The target is a phage tail assembly protein from an unclassified Paenibacillus, possibly just one domain of it. Its binding site spans helices, strands and loops, mixing charged and hydrophobic side chains. The binder is a nanobody, numbered sequentially along its chain. All structures and binding effects here were computed rather than measured.

Target sequence: MEEYKLSKPIEFDGKKIESLSLNLEGLSGTDIMLCEQEFRDRCRPGEIVELIEVNKLFLSILAARAAKVPFDVLGALSAKDFCRITVEVQAFLAP

Starting nanobody: QVQLQESGGGLVQAGDSLRLSCAASGRWELILEVGWFRQAPGKEREFVAASMALEFYADSVKGRFTISRNNAKNTVYLQMNSLKPEDTAVYYCVASHGTDFFPRPRNYDKFYWGQGTQVTVSS

Modelled complex:
């Protein structure tokens, strides 16, 4: 389990979050498929995304699952932390 | 896939406590988020509590209700203290594969729901 310390801690629902514990290695193929379904639910009807594995929305859904936090926590992160976390998730998916 | 069954509801007086239980069966290992919703007569279903790595509560129950879970027994609990007449509702145990339960559910059809248990708080 990899712990990512936020460069800018946030407050979410009255809770101070200073780090996220990303358990990417614990994700199964089923976890990935469930994240894709959640991604599709957020897309506009008929929207085509050809490379979801580099899509920031998809990567942030995966990050939320790996950290076991509500998705909206990812949107509350600083841009720097959001981009660093989604790059970490993208790198995990790359061969 | 996942089946949920609530218990522990009943009729109590204002100020009393109740503990609701929710037994789960099926593919529990795929469930990420568990929680409770309630529906008062003539009202829409509303969020009460959710549990993932952290616990989250509706403002109306913060400090009075506590969600917990026992993963070894596939059971979710809602401890309800300092009950008020406005807490009267059918309480539903809810489970989801996703991360979109709190603060606002995006699609109720994606959730697994119990049958509900009635909680009635008399003044």
């Amino acid at each position: 389990m990899e712990e990512y310390k936020l460069s800018k801690p946030i407050e979410f629902d009255g809770k101070k979050i200073e780090s996220l514990s990303l358990n990417l290695e614990g994700l199964s193929g089923t976890d990935i498929m469930l994240c894709e379904q959640e991604f599709r639910d957020r897309c506009r009807p008929g929207e085509i995304v050809e490379l979801i594995e580099v899509n920031k929305l998809f990567l942030s859904i995966l990050a939320a699952r790996a950290a076991k936090v509500p998705f909206d926590v990812l949107g509350a992160l600083s841009a720097k932390d959001f981009c660093r976390i989604t790059v970490e998730v993208q790198a995990f998916l790359a061969p | 896939q996942v089946q949920l069954q609530e218990s522990g509801g009943g009729l109590v007086q204002a100020g009393d406590s109740l503990r609701l239980s929710c037994a789960a069966s099926g593919r529990w290992e795929l469930i990420l988020e568990v929680g409770w919703f309630r529906q008062a007569p003539g009202k829409e279903r509303e969020f009460v509590a959710a549990s993932m790595a952290l616990e989250f509560y509706a403002d109306s129950v913060k400090g009075r209700f506590t969600i917990s879970r026992n993963n070894a027994k596939n059971t979710v609990y809602l401890q309800m203290n300092s009950l008020k007449p406005e807490d009267t509702a059918v309480y539903y145990c809810v489970a989801s594969h996703g991360t979109d339960f709190f603060p606002r559910p995006r699609n109720y059809d994606k959730f697994y729901w119990g049958q509900g248990t009635q909680v009635t708080v008399s003044s």

At the start, the nanobody's CDR1 touched target T30, R65 and K68. CDR2 lay across target F12, D13, K15 and K68 to P70, while CDR3 reached target L34, E38 and F71, among others.

The first design combined L54Y in CDR2 with F101Y in CDR3, a large predicted upgrade to binding. L54 had touched only target K15, whereas the tyrosine also reached I17 and V69. F101 had no steady partner, but Y101 packed against target F12, D13 and P70 and hydrogen-bonded to D13, while binder F102 and K62 lost their contacts there. Broader packing and the added hydroxyl may both have helped. The pair was carried forward in the best design so far.

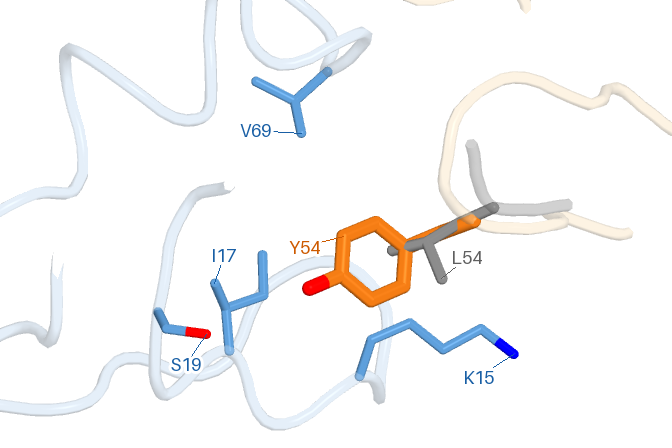
L54Y beside target K15, I17, S19 and V69, with the old side chain gray, the new one orange and target residues blue. Throughout, dashed lines are the polar contacts of just the one model drawn; the text follows the consensus of the predictions, so the two can differ.

The D100F variant, in CDR3, was expected to bind more weakly than the best design so far. The aspartate had formed a salt bridge with target R42, although it also sat near the like-charged E38. Phenylalanine only grazed target R42 and P70, suggesting that a greasy ring found little to cover in this charged spot.

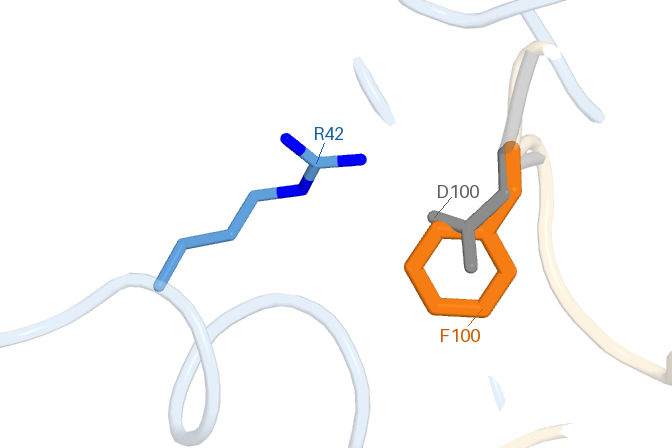
D100F beside target R42.

For L32Y in CDR1 with M52Q in CDR2, the computed verdict was strongly detrimental. Y32 kept the leucine's partners, target R65 and K68. M52 had rested on target K68, V69 and P70, but glutamine retained only P70. A polar amide may suit that surface poorly, though the tyrosine could share the blame.

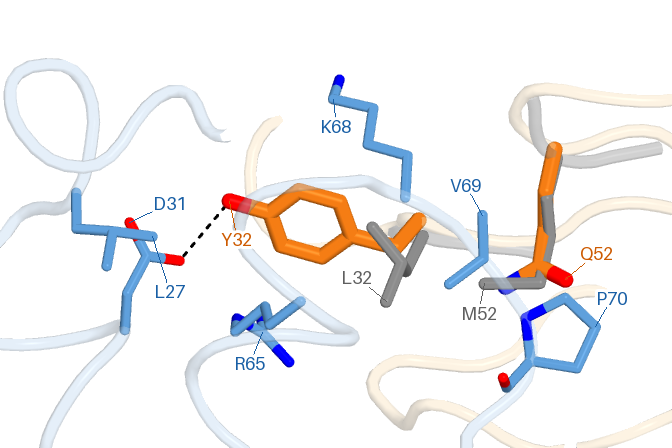
L32Y and M52Q near target R65, K68, V69 and P70.

Think of K110R, in CDR3, as a neutral change for predicted binding. The lysine had no steady contact in the best design so far, while arginine leaned on target Q37 and formed a salt bridge with D41. Surface ion pairs compete with water, which may explain the lack of benefit. The change was not kept.

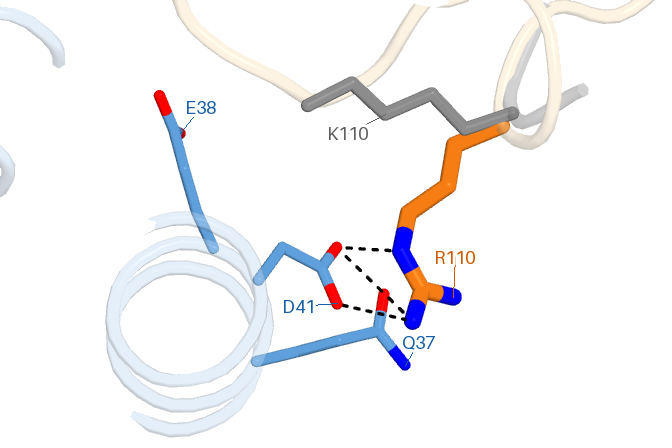
K110R beside target Q37, E38 and D41.

Pairing L32Y with M52I gave much weaker predicted binding than the best design so far. Y32 again kept the same partners. Isoleucine held target K68 and V69 but missed P70, perhaps because it is shorter and more branched than methionine. Binder L30 also lost a backbone hydrogen bond to target R65. Either change could have been responsible.

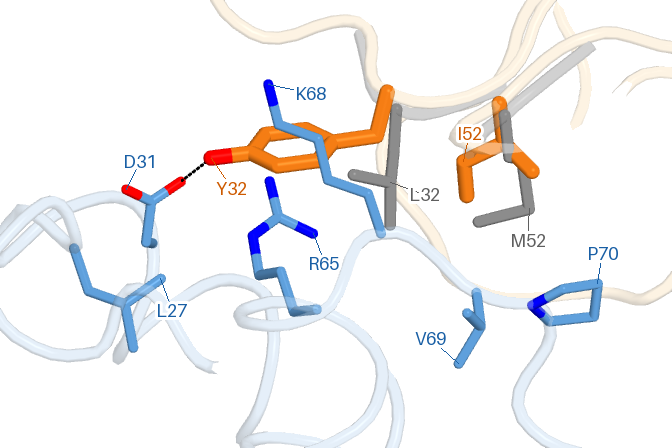
L32Y and M52I near target R65, K68, V69 and P70.

F56Y, in CDR2, was judged inconsequential for modelled binding and was left behind. Both rings packed against target F12 and D13, with tyrosine exchanging P70 for K15. The added hydroxyl found no hydrogen-bond partner on the target.

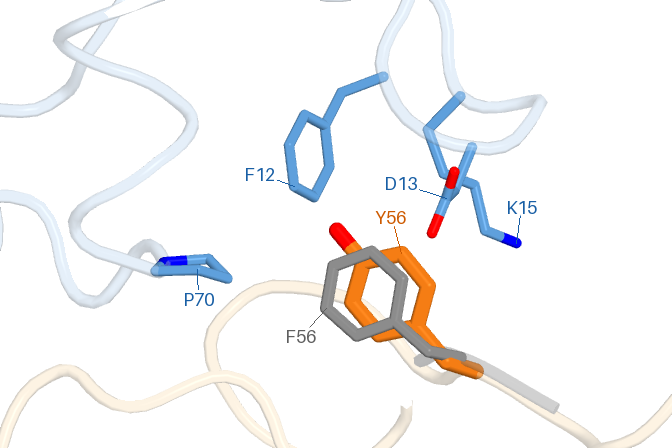
F56Y beside target F12, D13, K15 and P70.

L32F with A53D amounted to a predicted downgrade. F32 added target V69 to the leucine's contacts. In CDR2, A53 had made a backbone-to-backbone hydrogen bond with target K68; D53 still touched that lysine but lost the bond and formed no salt bridge. Binder M52 also came away from target K68, so the pair may have unsettled this part of the interface.

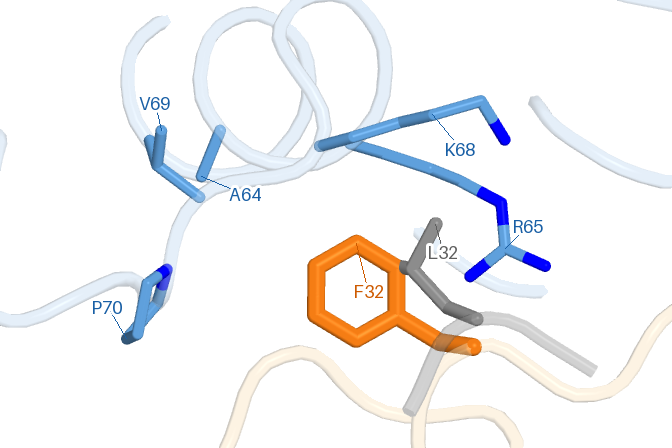
L32F near target R65, K68 and V69.

M52R on its own was expected to weaken binding greatly. Arginine touched the same target residues as methionine, K68, V69 and P70, so the contacts alone do not explain the size of the drop. Plausibly, a positive charge was costly on a nonpolar patch beside a lysine.

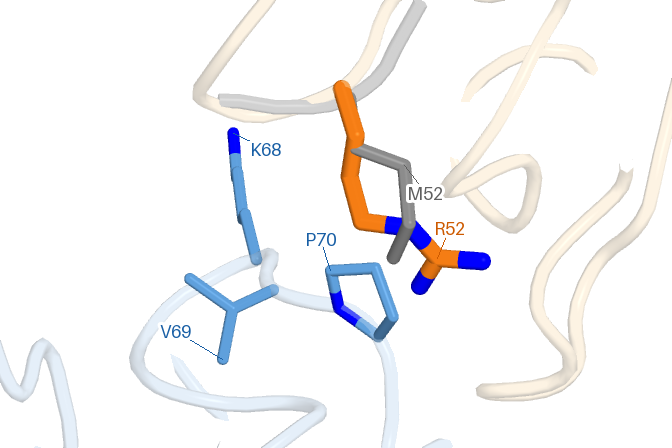
M52R beside target K68, V69 and P70.

The computed verdict on L30S in CDR1 with Y54N was strongly detrimental. Serine kept the backbone hydrogen bond to target R65 but gave up the leucine's packing on T30 and L34. Asparagine merely brushed target K15, leaving the tyrosine's other partners, I17 and V69. Both changes made a large side chain small and polar, probably sacrificing buried surface.

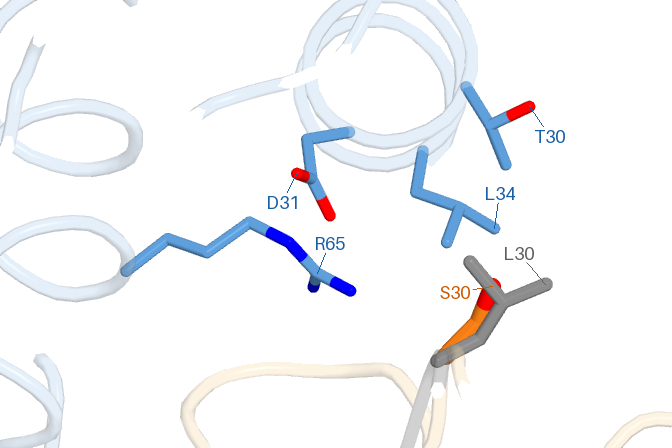
L30S near target T30, D31, L34 and R65.

T99W with R106Y, both in CDR3, was a large predicted downgrade. T99 had nestled among target E38, A64, R65 and F71, hydrogen-bonding to E38 and to the backbone of F71. R106 had touched target R42 and bonded to the backbone of D41. The variant could not be placed reliably on the target. Tryptophan may be too big for the threonine's niche, but it was not tried alone.

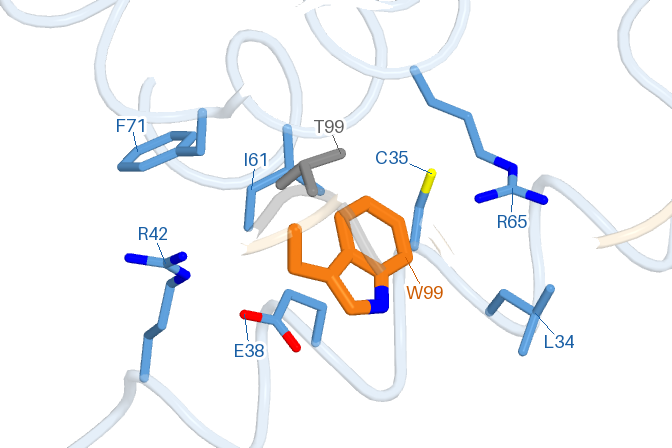
T99W among target L34, E38, I61, R65 and F71.

The Y54W and D100Q variant was expected to bind on par with the best design so far. Tryptophan kept the tyrosine's partners and added target V73. Glutamine gave up both the salt bridge to target R42 and the like-charge pairing with E38, while binder R106 gained a salt bridge to target D72. Gains and losses may have cancelled, and neither change was kept.

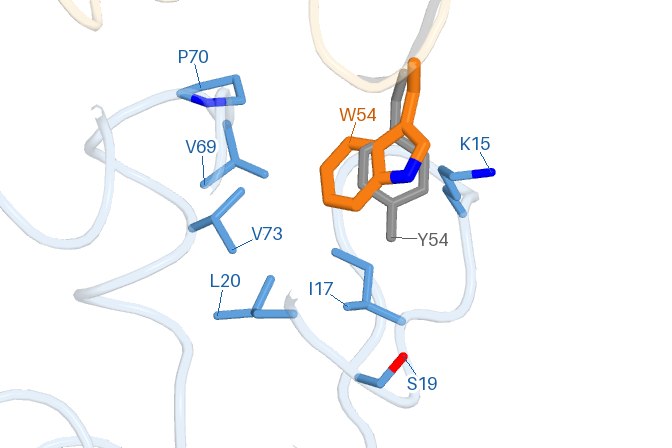
Y54W near target K15, I17, V69 and V73.

A53S with Y54F was likewise judged inconsequential for modelled binding and set aside. Serine preserved the alanine's contacts and added hydrogen bonds to the backbone of target A67 and K68. Phenylalanine stayed on target K15 and I17 but lost V69. The result suggests that the ring at binder position 54 mattered more than its hydroxyl.

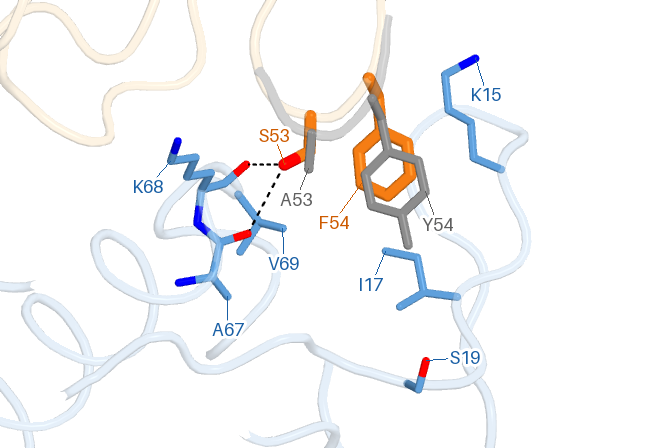
Y54F and A53S near target K15, I17, A67 and K68.

Think of E55D in CDR2 with R106D as a predicted downgrade. The backbone of E55 had hydrogen-bonded to target K15, which D55 hardly reached. D106 lost the arginine's contacts with target D41 and R42 and found no steady replacement. Removing a like charge near target R42 thus brought no overall gain in this pairing.

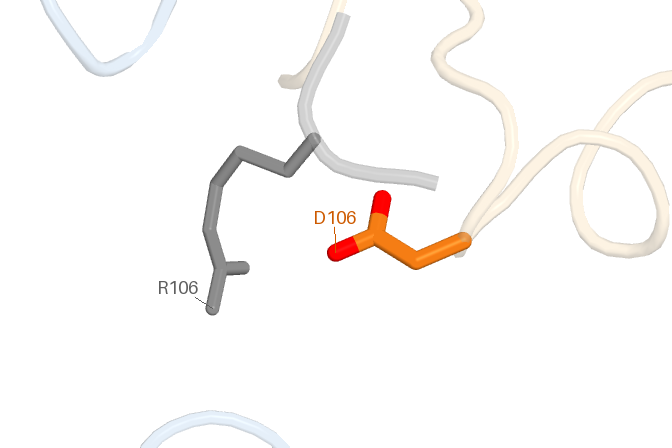
R106D, with the old binder laid onto the new pose and no target residue close enough to be drawn.

Combining L32V with H97D in CDR3 gave weaker predicted binding than the best design so far. The shorter valine held target R65 but no longer reached K68. D97 preserved the histidine's packing on target L34 and its backbone hydrogen bond to R65. Binder D100 also lost its salt bridge. The shortened reach at position 32 is a plausible cause, though it was not isolated.

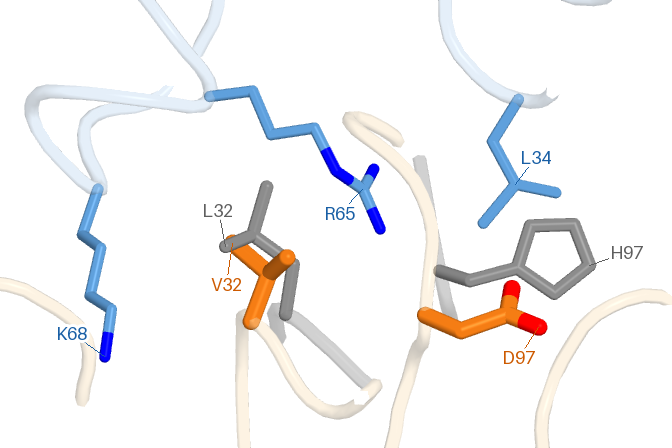
H97D and L32V near target L34, R65 and K68.

For G98S, in CDR3, the computed verdict was beneficial. Glycine had skimmed target E38 and R65, and serine skimmed only E38. Binder D100 lost both its salt bridge to target R42 and its unfavorable closeness to E38. These contacts offer no clear explanation, though replacing a flexible glycine may have steadied the loop. G98S joined the best design so far.

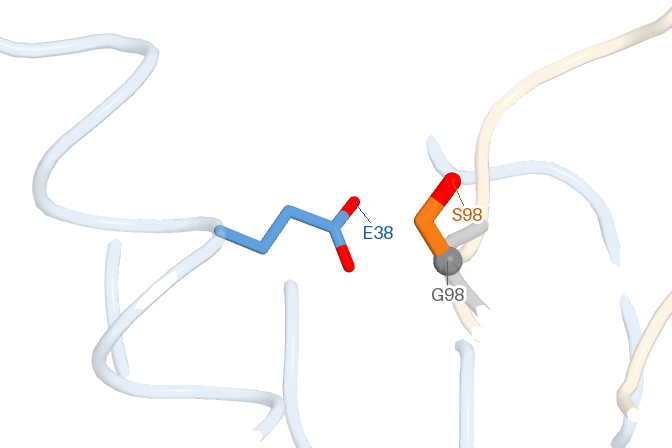
G98S beside target E38.

L32Y with H97Y was a large predicted downgrade. Y32 added packing on target A64 and a hydrogen bond to the backbone of V69. However, Y97 lost the histidine's packing on target L34, and binder T99 no longer packed on target F71. Two larger rings may have crowded the interface, outweighing the new contacts.

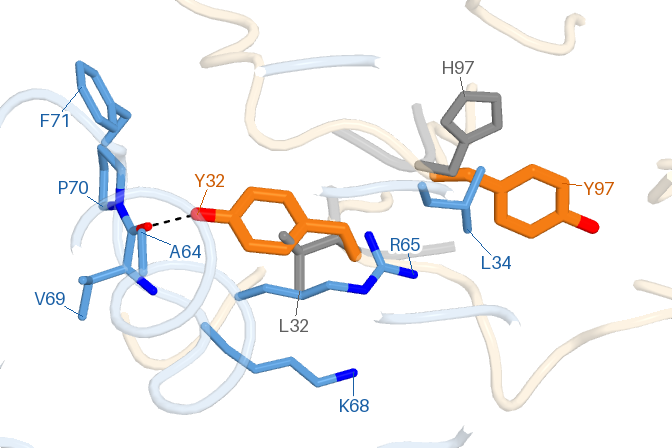
L32Y and H97Y near target L34, A64, R65, V69 and F71.

The T99D and Y101D variant was expected to bind far more weakly, and no dependable arrangement with the target emerged. One aspartate replaced the threonine that bonded to target E38, and the other replaced the ring covering target F12, D13 and P70. Each put a negative charge beside an acidic partner, so repulsion and lost packing are likely explanations.

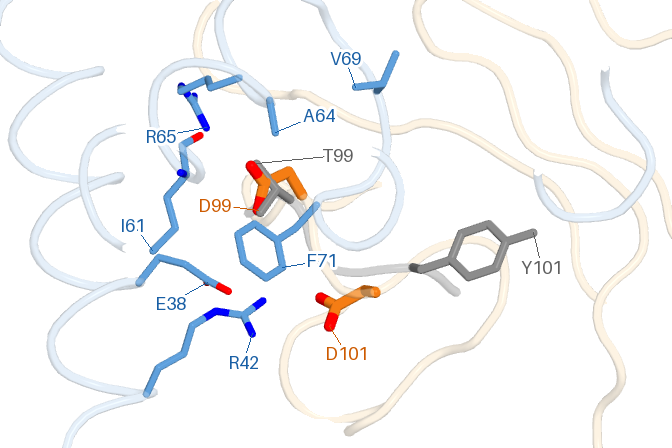
T99D near target E38, A64, R65 and F71.

H97D with P103G, both in CDR3, was judged beneficial for modelled binding, and both were kept. D97 again retained the contacts with target L34 and R65, while neither proline nor glycine at 103 touched the target steadily. Nearby, binder R104 gained packing on target F12. Glycine may have let the loop resettle, or aspartate may have complemented target R65, but neither change was tried alone.

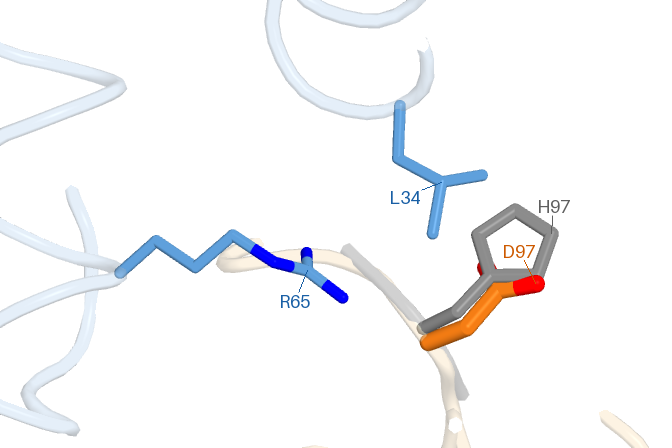
H97D beside target L34 and R65.

That design was the best overall, carrying L54Y, H97D, G98S, F101Y and P103G. It had a confidently modelled interface and far better predicted binding than the start.

Final nanobody: QVQLQESGGGLVQAGDSLRLSCAASGRWELILEVGWFRQAPGKEREFVAASMAYEFYADSVKGRFTISRNNAKNTVYLQMNSLKPEDTAVYYCVASDSTDYFGRPRNYDKFYWGQGTQVTVSS

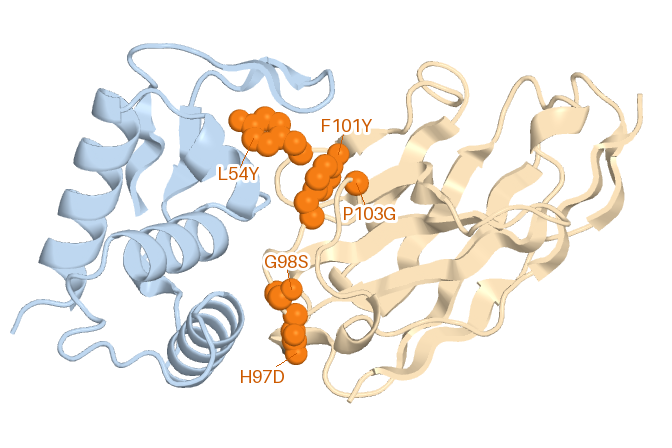
The final complex, with the target pale blue, the binder pale orange and side chains that differ from the start shown as orange spheres.

For this target, the predictions favor an aromatic ring at binder position 54, over target K15 and I17, and tyrosine at 101, against target F12, D13 and P70. They favor keeping threonine at 99, between target E38 and F71, and methionine at 52, along target K68 to P70. Leucines at binder positions 30 and 32, a small residue at 53 and phenylalanine or tyrosine at 56 complete the packing. Within CDR3, serine at 98 was preferred, as was the combination of aspartate at 97 and glycine at 103.

The predictions argue against arginine at binder position 52 and phenylalanine at 100. With less certainty, because these changes came in pairs, they also discourage replacing L32, shrinking 30 or 54, enlarging 99, and placing acids at 99 or 101. An extra salt bridge or hydrogen bond did not reliably improve predicted binding, so preserving the close fit appears to come first.